A binder for this site on a nucleotidyltransferase from unclassified Candidatus Aminicenantes has to satisfy a chemically mixed surface. Aliphatic and aromatic side chains lie among acidic and basic ones, and loops and strand edges offer backbone groups that need hydrogen-bond partners. All structures and outcomes here are computed, and none has been tested experimentally.

The target sequence is: MEKALQVIEEIPRRGVIKAYAIGGGIAATYYIEPVLTYDLDIFFIPAKEGVDVLAPIYEYARERGFSPQAESILIEGFPVQFIPAYNDLIREAVENASLLKYRDVEAKVVTAEYLAAIALQTGRAKDRERVISLLEEADIDRTVFDRILQSFGLAEKFKKLEKQLHEE

The starting design, an 82-residue helical minibinder, is: DKEKLEKYLEEVEKYEKEIYKADENSDNDNVGYLFSIFLKSYAIFQLKLYQYKNGEISYEEFIYIIEAFIAFFKYLLKLMRQ

The two are predicted to dock like this:
Amino acid sequence: MEKALQVIEEIPRRGVIKAYAIGGGIAATYYIEPVLTYDLDIFFIPAKEGVDVLAPIYEYARERGFSPQAESILIEGFPVQFIPAYNDLIREAVENASLLKYRDVEAKVVTAEYLAAIALQTGRAKDRERVISLLEEADIDRTVFDRILQSFGLAEKFKKLEKQLHEE
Amino acid sequence: DKEKLEKYLEEVEKYEKEIYKADENSDNDNVGYLFSIFLKSYAIFQLKLYQYKNGEISYEEFIYIIEAFIAFFKYLLKLMRQ
């Protein structure tokens, strides 16, 4: 993990991408009790607009000897999926990411508030569980979270989730 | 030819944008699942485009590949809008 994160930190410094943040299950482990996960999801802001926004990452991987593996790139033994910031919520999450430590390595990580909002937007059962866990176990700033919900039209989705919790 | 390929690339970009929008407008578990399939498939498509541009696969091979991805993305979008 540490070596993979060191490589990922190099990518924006080389101008291959504008910015990144760790998302998904690995980001969740910074704030809540870990669920077993091996995939490293990296949200990124592309350096250039276009059809093939992953091409600079593939070129960097080729130069470093890292192999693509379906939707991922195998970096230092870890499958890493690079996901472009495909909407304004993800872009804002990357732009407001926190610099956090994993052992001796610092990395940009999606904040608990944005991670909950992204999970709510995606709306799968696993993502709903993540929203609940973040609200119960992470130290979420509710003022920040509620502002994000309003900004991205997620308030009704959150009300539905709260209602479903009462029906259990 | 180059004109055919450019038209196909524009079509892929069109479906990509429509799929992102369809996911944003839905709170359905099935749409979320289909979107997760799209994210993986789109990354694979972009790998094939990169390989084509670097001469690792031929124009003829890539035309078959992009046509298959266009059909698949069109089908995914149709399902997401149901």

The binder's second helix makes most of the initial contacts, with help from the first helix and the connecting loop. Each variant is compared with the parent sequence, meaning the best design up to that point.

The first variant combines E6N, S36V and I44R, and predicted binding is greatly reduced. In the parent sequence, binder Glu6 has no steady contact, Ser36 grazes target Arg124, and Ile44 rests against target Ala70 and Glu71. The variant cannot be placed reliably on the target. Putting a long, charged arginine at a packing position could be disruptive, but the three substitutions cannot be judged separately, and all are dropped.

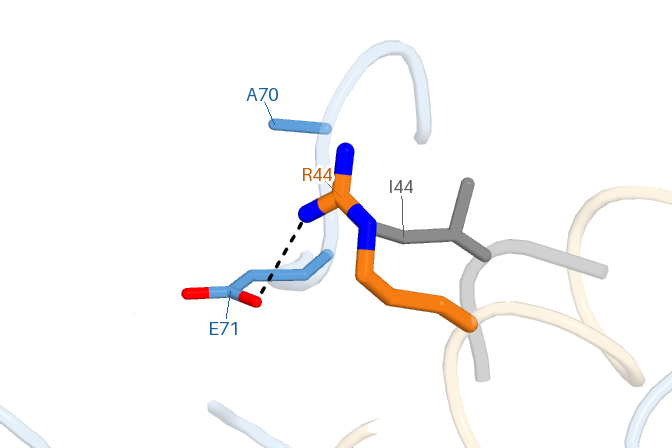
I44R near target Ala70 and Glu71, with the old side chain in gray, the new one in orange and target residues in blue. Throughout, dashed lines are the polar contacts of just the one model drawn; some don't hold up in repeat predictions, and the text doesn't count them.

With D23N, in the first helix, computed binding goes up. Binder Asp23 has no lasting contact, whereas the asparagine lightly touches target Gln121 and Thr122. Farther away, binder Gln46 gains a hydrogen bond to the backbone of target Val51. A neutral amide, able to donate as well as accept hydrogen bonds, may suit this spot better than a carboxylate. D23N enters the parent sequence.

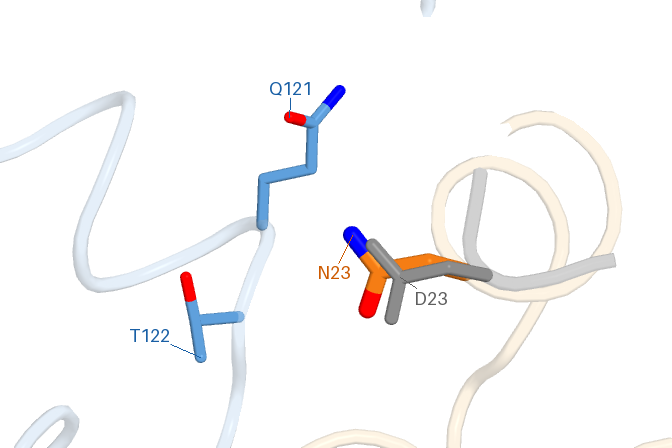
D23N beside target Gln121 and Thr122.

Y20S, also in the first helix, is predicted to be harmless. Binder Tyr20 lies against target Tyr86, and the serine instead hydrogen-bonds to that residue's backbone. Binder Leu9 and Leu49 also pick up contact with target Val51. The ring appears dispensable, perhaps because the new contacts offset its loss. The parent sequence keeps Tyr20.

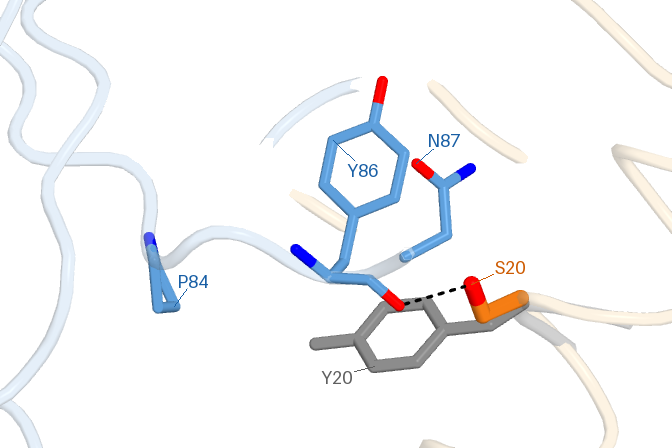
Y20S with target Pro84, Tyr86 and Asn87.

A43N, in the middle of the second helix, greatly improves predicted binding. Binder Ala43 touches target Glu71 and hydrogen-bonds through its own backbone to target Tyr58. Asparagine keeps these interactions, adds contact with target Leu54, and hydrogen-bonds to the backbone of target Glu71 and Phe82. Binder Leu49 also settles against target Val51. The likely explanation is that a short amide reaches main-chain groups that a methyl group cannot satisfy. A43N is carried forward.

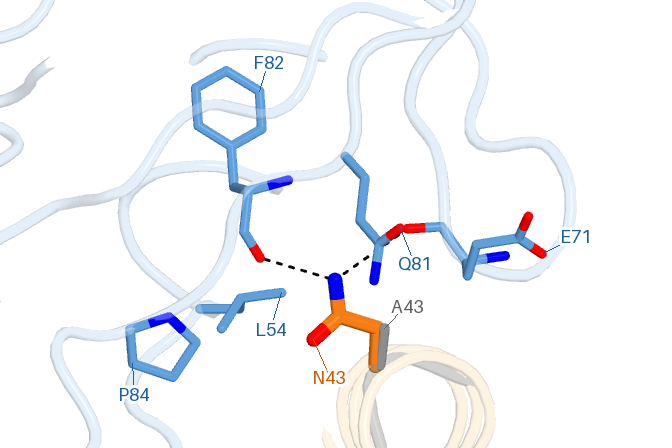
A43N among target Leu54, Glu71, Gln81, Phe82 and Pro84.

S36V on its own is predicted to be helpful. In the current parent sequence, Ser36 of the second helix hydrogen-bonds to target Arg124, and valine replaces that bond with packing, plausibly against the arginine's hydrocarbon stem. Nearby, binder Asn23 gains a hydrogen bond to the backbone of target Thr122, binder Glu24 meets target Gln121, and binder Asp29 meets target Ala125. S36V is kept. Its result casts suspicion on the other two substitutions in the first variant, although the background has since changed.

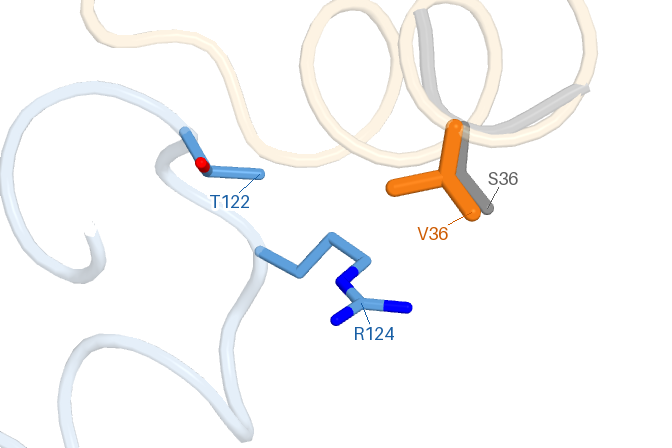
S36V next to target Thr122 and Arg124.

After L9I, predicted binding is essentially unchanged. Binder Leu9, in the first helix, only brushes target Val51, while isoleucine makes fuller contact and binder Glu13 joins in. This extra packing at the edge of the site seems to count for little, and Leu9 stays.

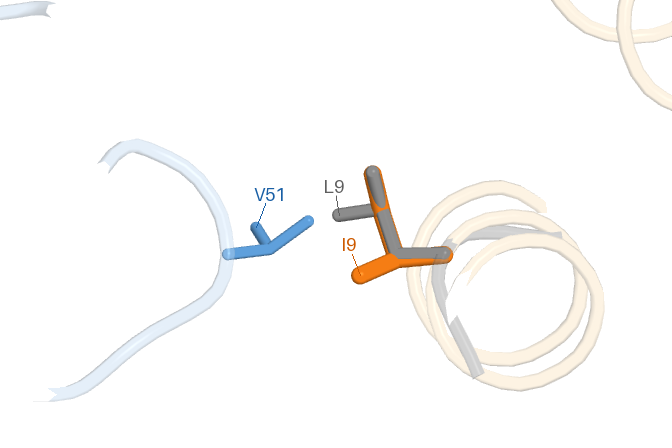
L9I beside target Val51.

Computed binding goes down sharply with Q46L. Binder Gln46, on the second helix, hydrogen-bonds to the backbone of target Val51, Val53 and Leu54 while lying against target Asp52 and Leu54. With leucine, no dependable binding arrangement emerges. Although the surrounding side chains are largely hydrophobic, this stretch of target presents polar main-chain groups, which leucine would probably cover without satisfying. Gln46 is retained.

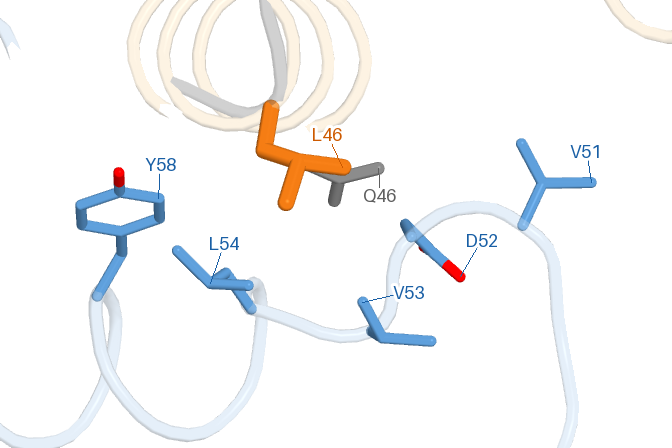
Q46L, with the variant overlaid on the parent's pose, near target Val51, Asp52, Val53, Leu54 and Tyr58.

Together, N43Y, K53T and N54R in the second helix are predicted to be very harmful. In the parent sequence, binder Asn43 bonds to the backbone of target Glu71 and Phe82, binder Lys53 forms a salt bridge with target Asp52, and binder Asn54 just reaches target Arg62. The variant's position on the target is uncertain. Tyrosine may be too bulky, threonine cannot form the salt bridge, and arginine could bring like charges together. Any of these might contribute, and none of the substitutions is kept.

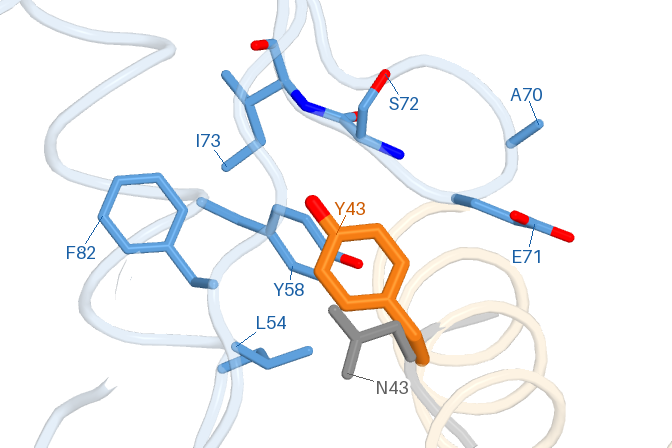
N43Y amid target Leu54, Tyr58, Ala70, Glu71, Ser72, Ile73 and Phe82.

Y33E, early in the second helix, leaves predicted binding about where it was. Both the binder's tyrosine and the glutamate lie against target Arg124. Despite the opposite charges, no salt bridge appears, so one packing contact seems simply to replace another. The parent sequence is unchanged.

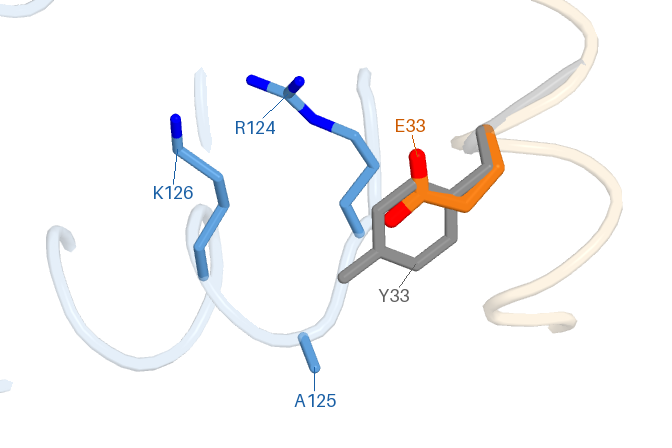
Y33E near target Arg124, Ala125 and Lys126.

N43K brings a large drop in computed binding. Like binder Asn43, the lysine touches target Leu54 and Glu71 and keeps the main-chain bond to target Tyr58. However, it loses the bonds to the backbone of target Glu71 and Phe82, bonding to target Gln81 instead. Elsewhere, binder Asn23 switches from the backbone of target Thr122 to that of Gln121, and binder Glu13 gains contact with target Val51. Binder Glu24 and Gln46 lose their packing with target Gln121 and Asp52, respectively. Lysine is probably too long to reproduce the amide's geometry, and Asn43 stays.

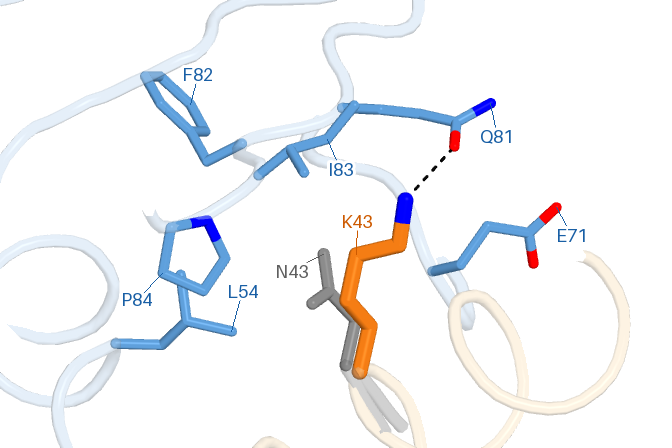
N43K with target Leu54, Glu71, Gln81, Phe82, Ile83 and Pro84.

When Y20I, D29P and Y33E are combined, predicted binding is improved. Binder Ile20 takes over the tyrosine's contact with target Tyr86, and binder Glu33 still lies against target Arg124. Binder Asp29, at the start of the second helix, touches target Ala125 and forms a salt bridge with target Arg128, whereas proline nestles against Arg124 and Arg128. Binder Glu13 gains contact with target Val51, while binder Asn43 loses contact with target Leu54 and binder Glu56 loses a salt bridge to target Arg62.

Proline is often comfortable in a helix's first turn and may stiffen this end. Y33E alone made no difference, which points toward the other two substitutions or the combination, but neither is tested singly. All three pass into the parent sequence.

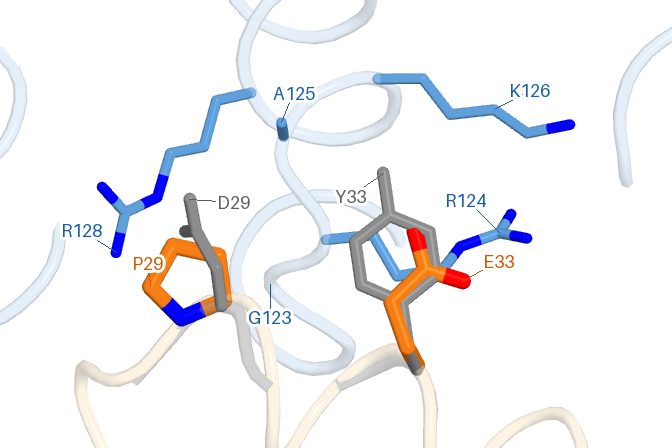
D29P and Y33E near target Gly123, Arg124, Ala125, Lys126 and Arg128.

E67D has no appreciable effect on predicted binding. Neither side chain at this position in the binder's third helix makes steady contact with the target, and the charge is conserved. Glu67 remains.

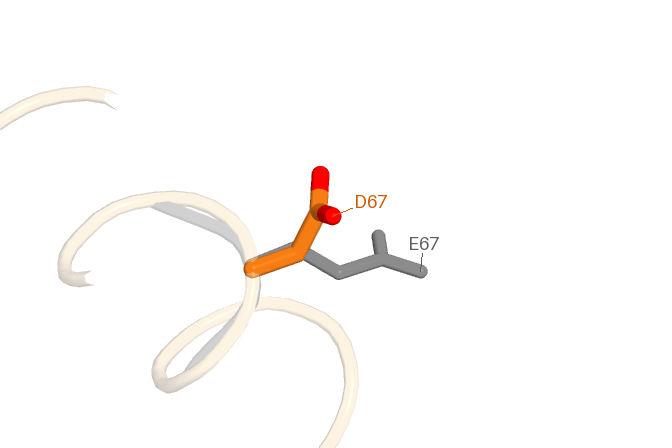
E67D, with no target residue close enough to be drawn.

I44L is predicted to be harmless. Binder Ile44, on the second helix, contacts target Ala70 and Glu71, while leucine touches only Ala70. This position appears to tolerate a differently branched hydrophobic residue of the same size. The parent sequence keeps isoleucine.

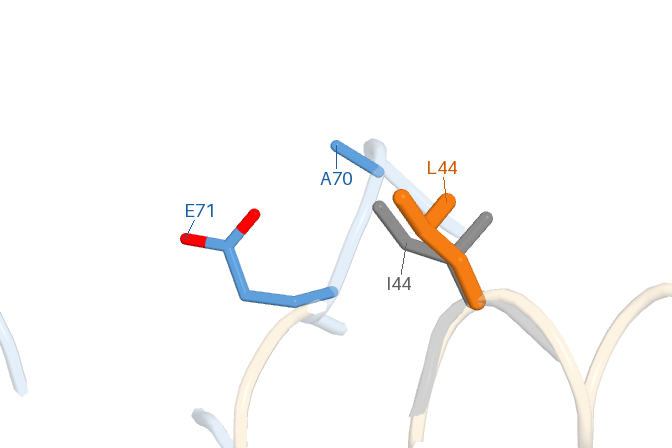
I44L beside target Ala70 and Glu71.

With N43I, predicted binding is much reduced. Binder Asn43 bonds to target Tyr58 and to the backbone of target Glu71 and Phe82, but in the variant the binder adopts a different pose and isoleucine has no steady target contact. Isoleucine cannot replace the amide's hydrogen bonds. Since alanine lacks them too yet sits in place, the branched bulk may also be a poor fit. Asn43 is retained.

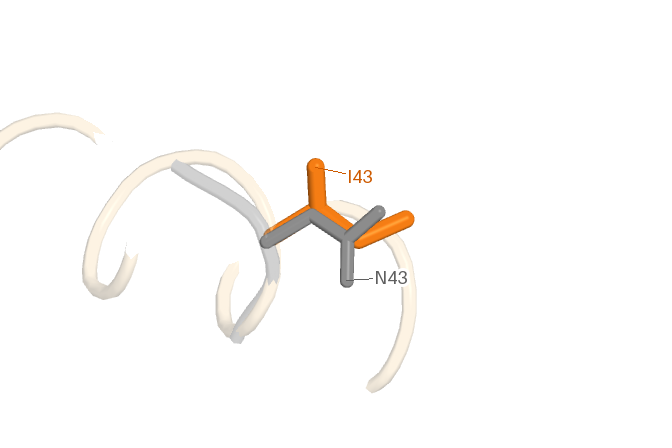
N43I, with the parent overlaid on the variant's pose and no target residue near enough to be drawn.

For F72L, computed binding holds about level. Neither residue at this third-helix position of the binder has lasting contact with the target. A main-chain hydrogen bond from binder Asn23 to target Lys157 disappears, an indirect change with no evident cost. The substitution is not kept.

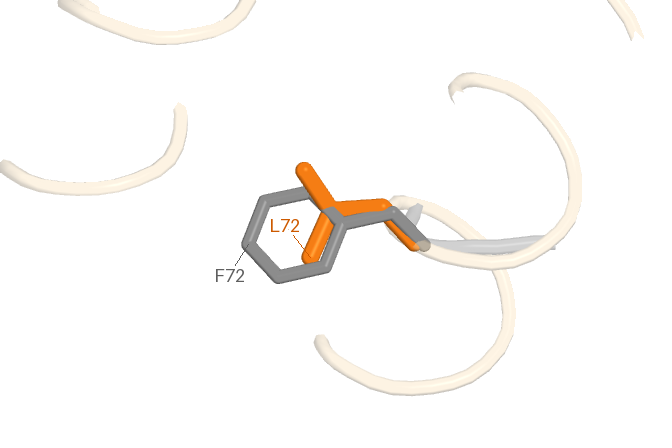
F72L, with no target residue within drawing range.

The best design overall carries Y20I, D23N, D29P, Y33E, S36V and A43N. It has a confidently modelled interface and far better predicted binding than the starting design.

Its sequence is: DKEKLEKYLEEVEKYEKEIIKANENSDNPNVGELFVIFLKSYNIFQLKLYQYKNGEISYEEFIYIIEAFIAFFKYLLKLMRQ

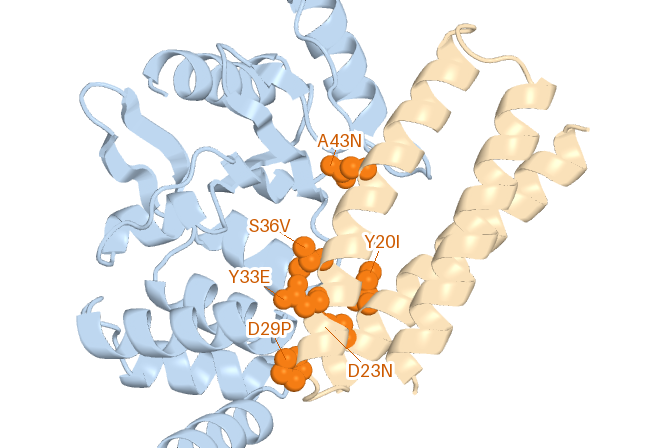
The whole final complex, with the target in pale blue, the binder in pale orange and the side chains that differ from the start as orange spheres.

Above all, the predictions favor binder amides that pair with the target's backbone: Asn43 with target Glu71 and Phe82, and Gln46 with target Val51, Val53 and Leu54. They also prefer asparagine to aspartate at binder position 23, near target Gln121, and valine to serine at position 36, against target Arg124. Binder Pro29 fits against target Arg124 and Arg128, though its benefit is seen only in combination.

Around these positions, the modelled interface uses hydrophobic and aromatic packing. Binder Ile20, Phe35 and Leu39 meet target Tyr86, binder Ile44 meets target Ala70 and Glu71, and binder Leu47 and Tyr50 flank target Tyr58. Salt bridges join binder Asp27 to target Lys160 and binder Lys53 to target Asp52, although their individual value is untested. Binder positions 9, 20, 33, 44, 67 and 72 tolerate the single substitutions tried. The predictions argue most strongly against long or bulky side chains at position 43, and against trading the amide at 43 or 46 for a hydrophobic group.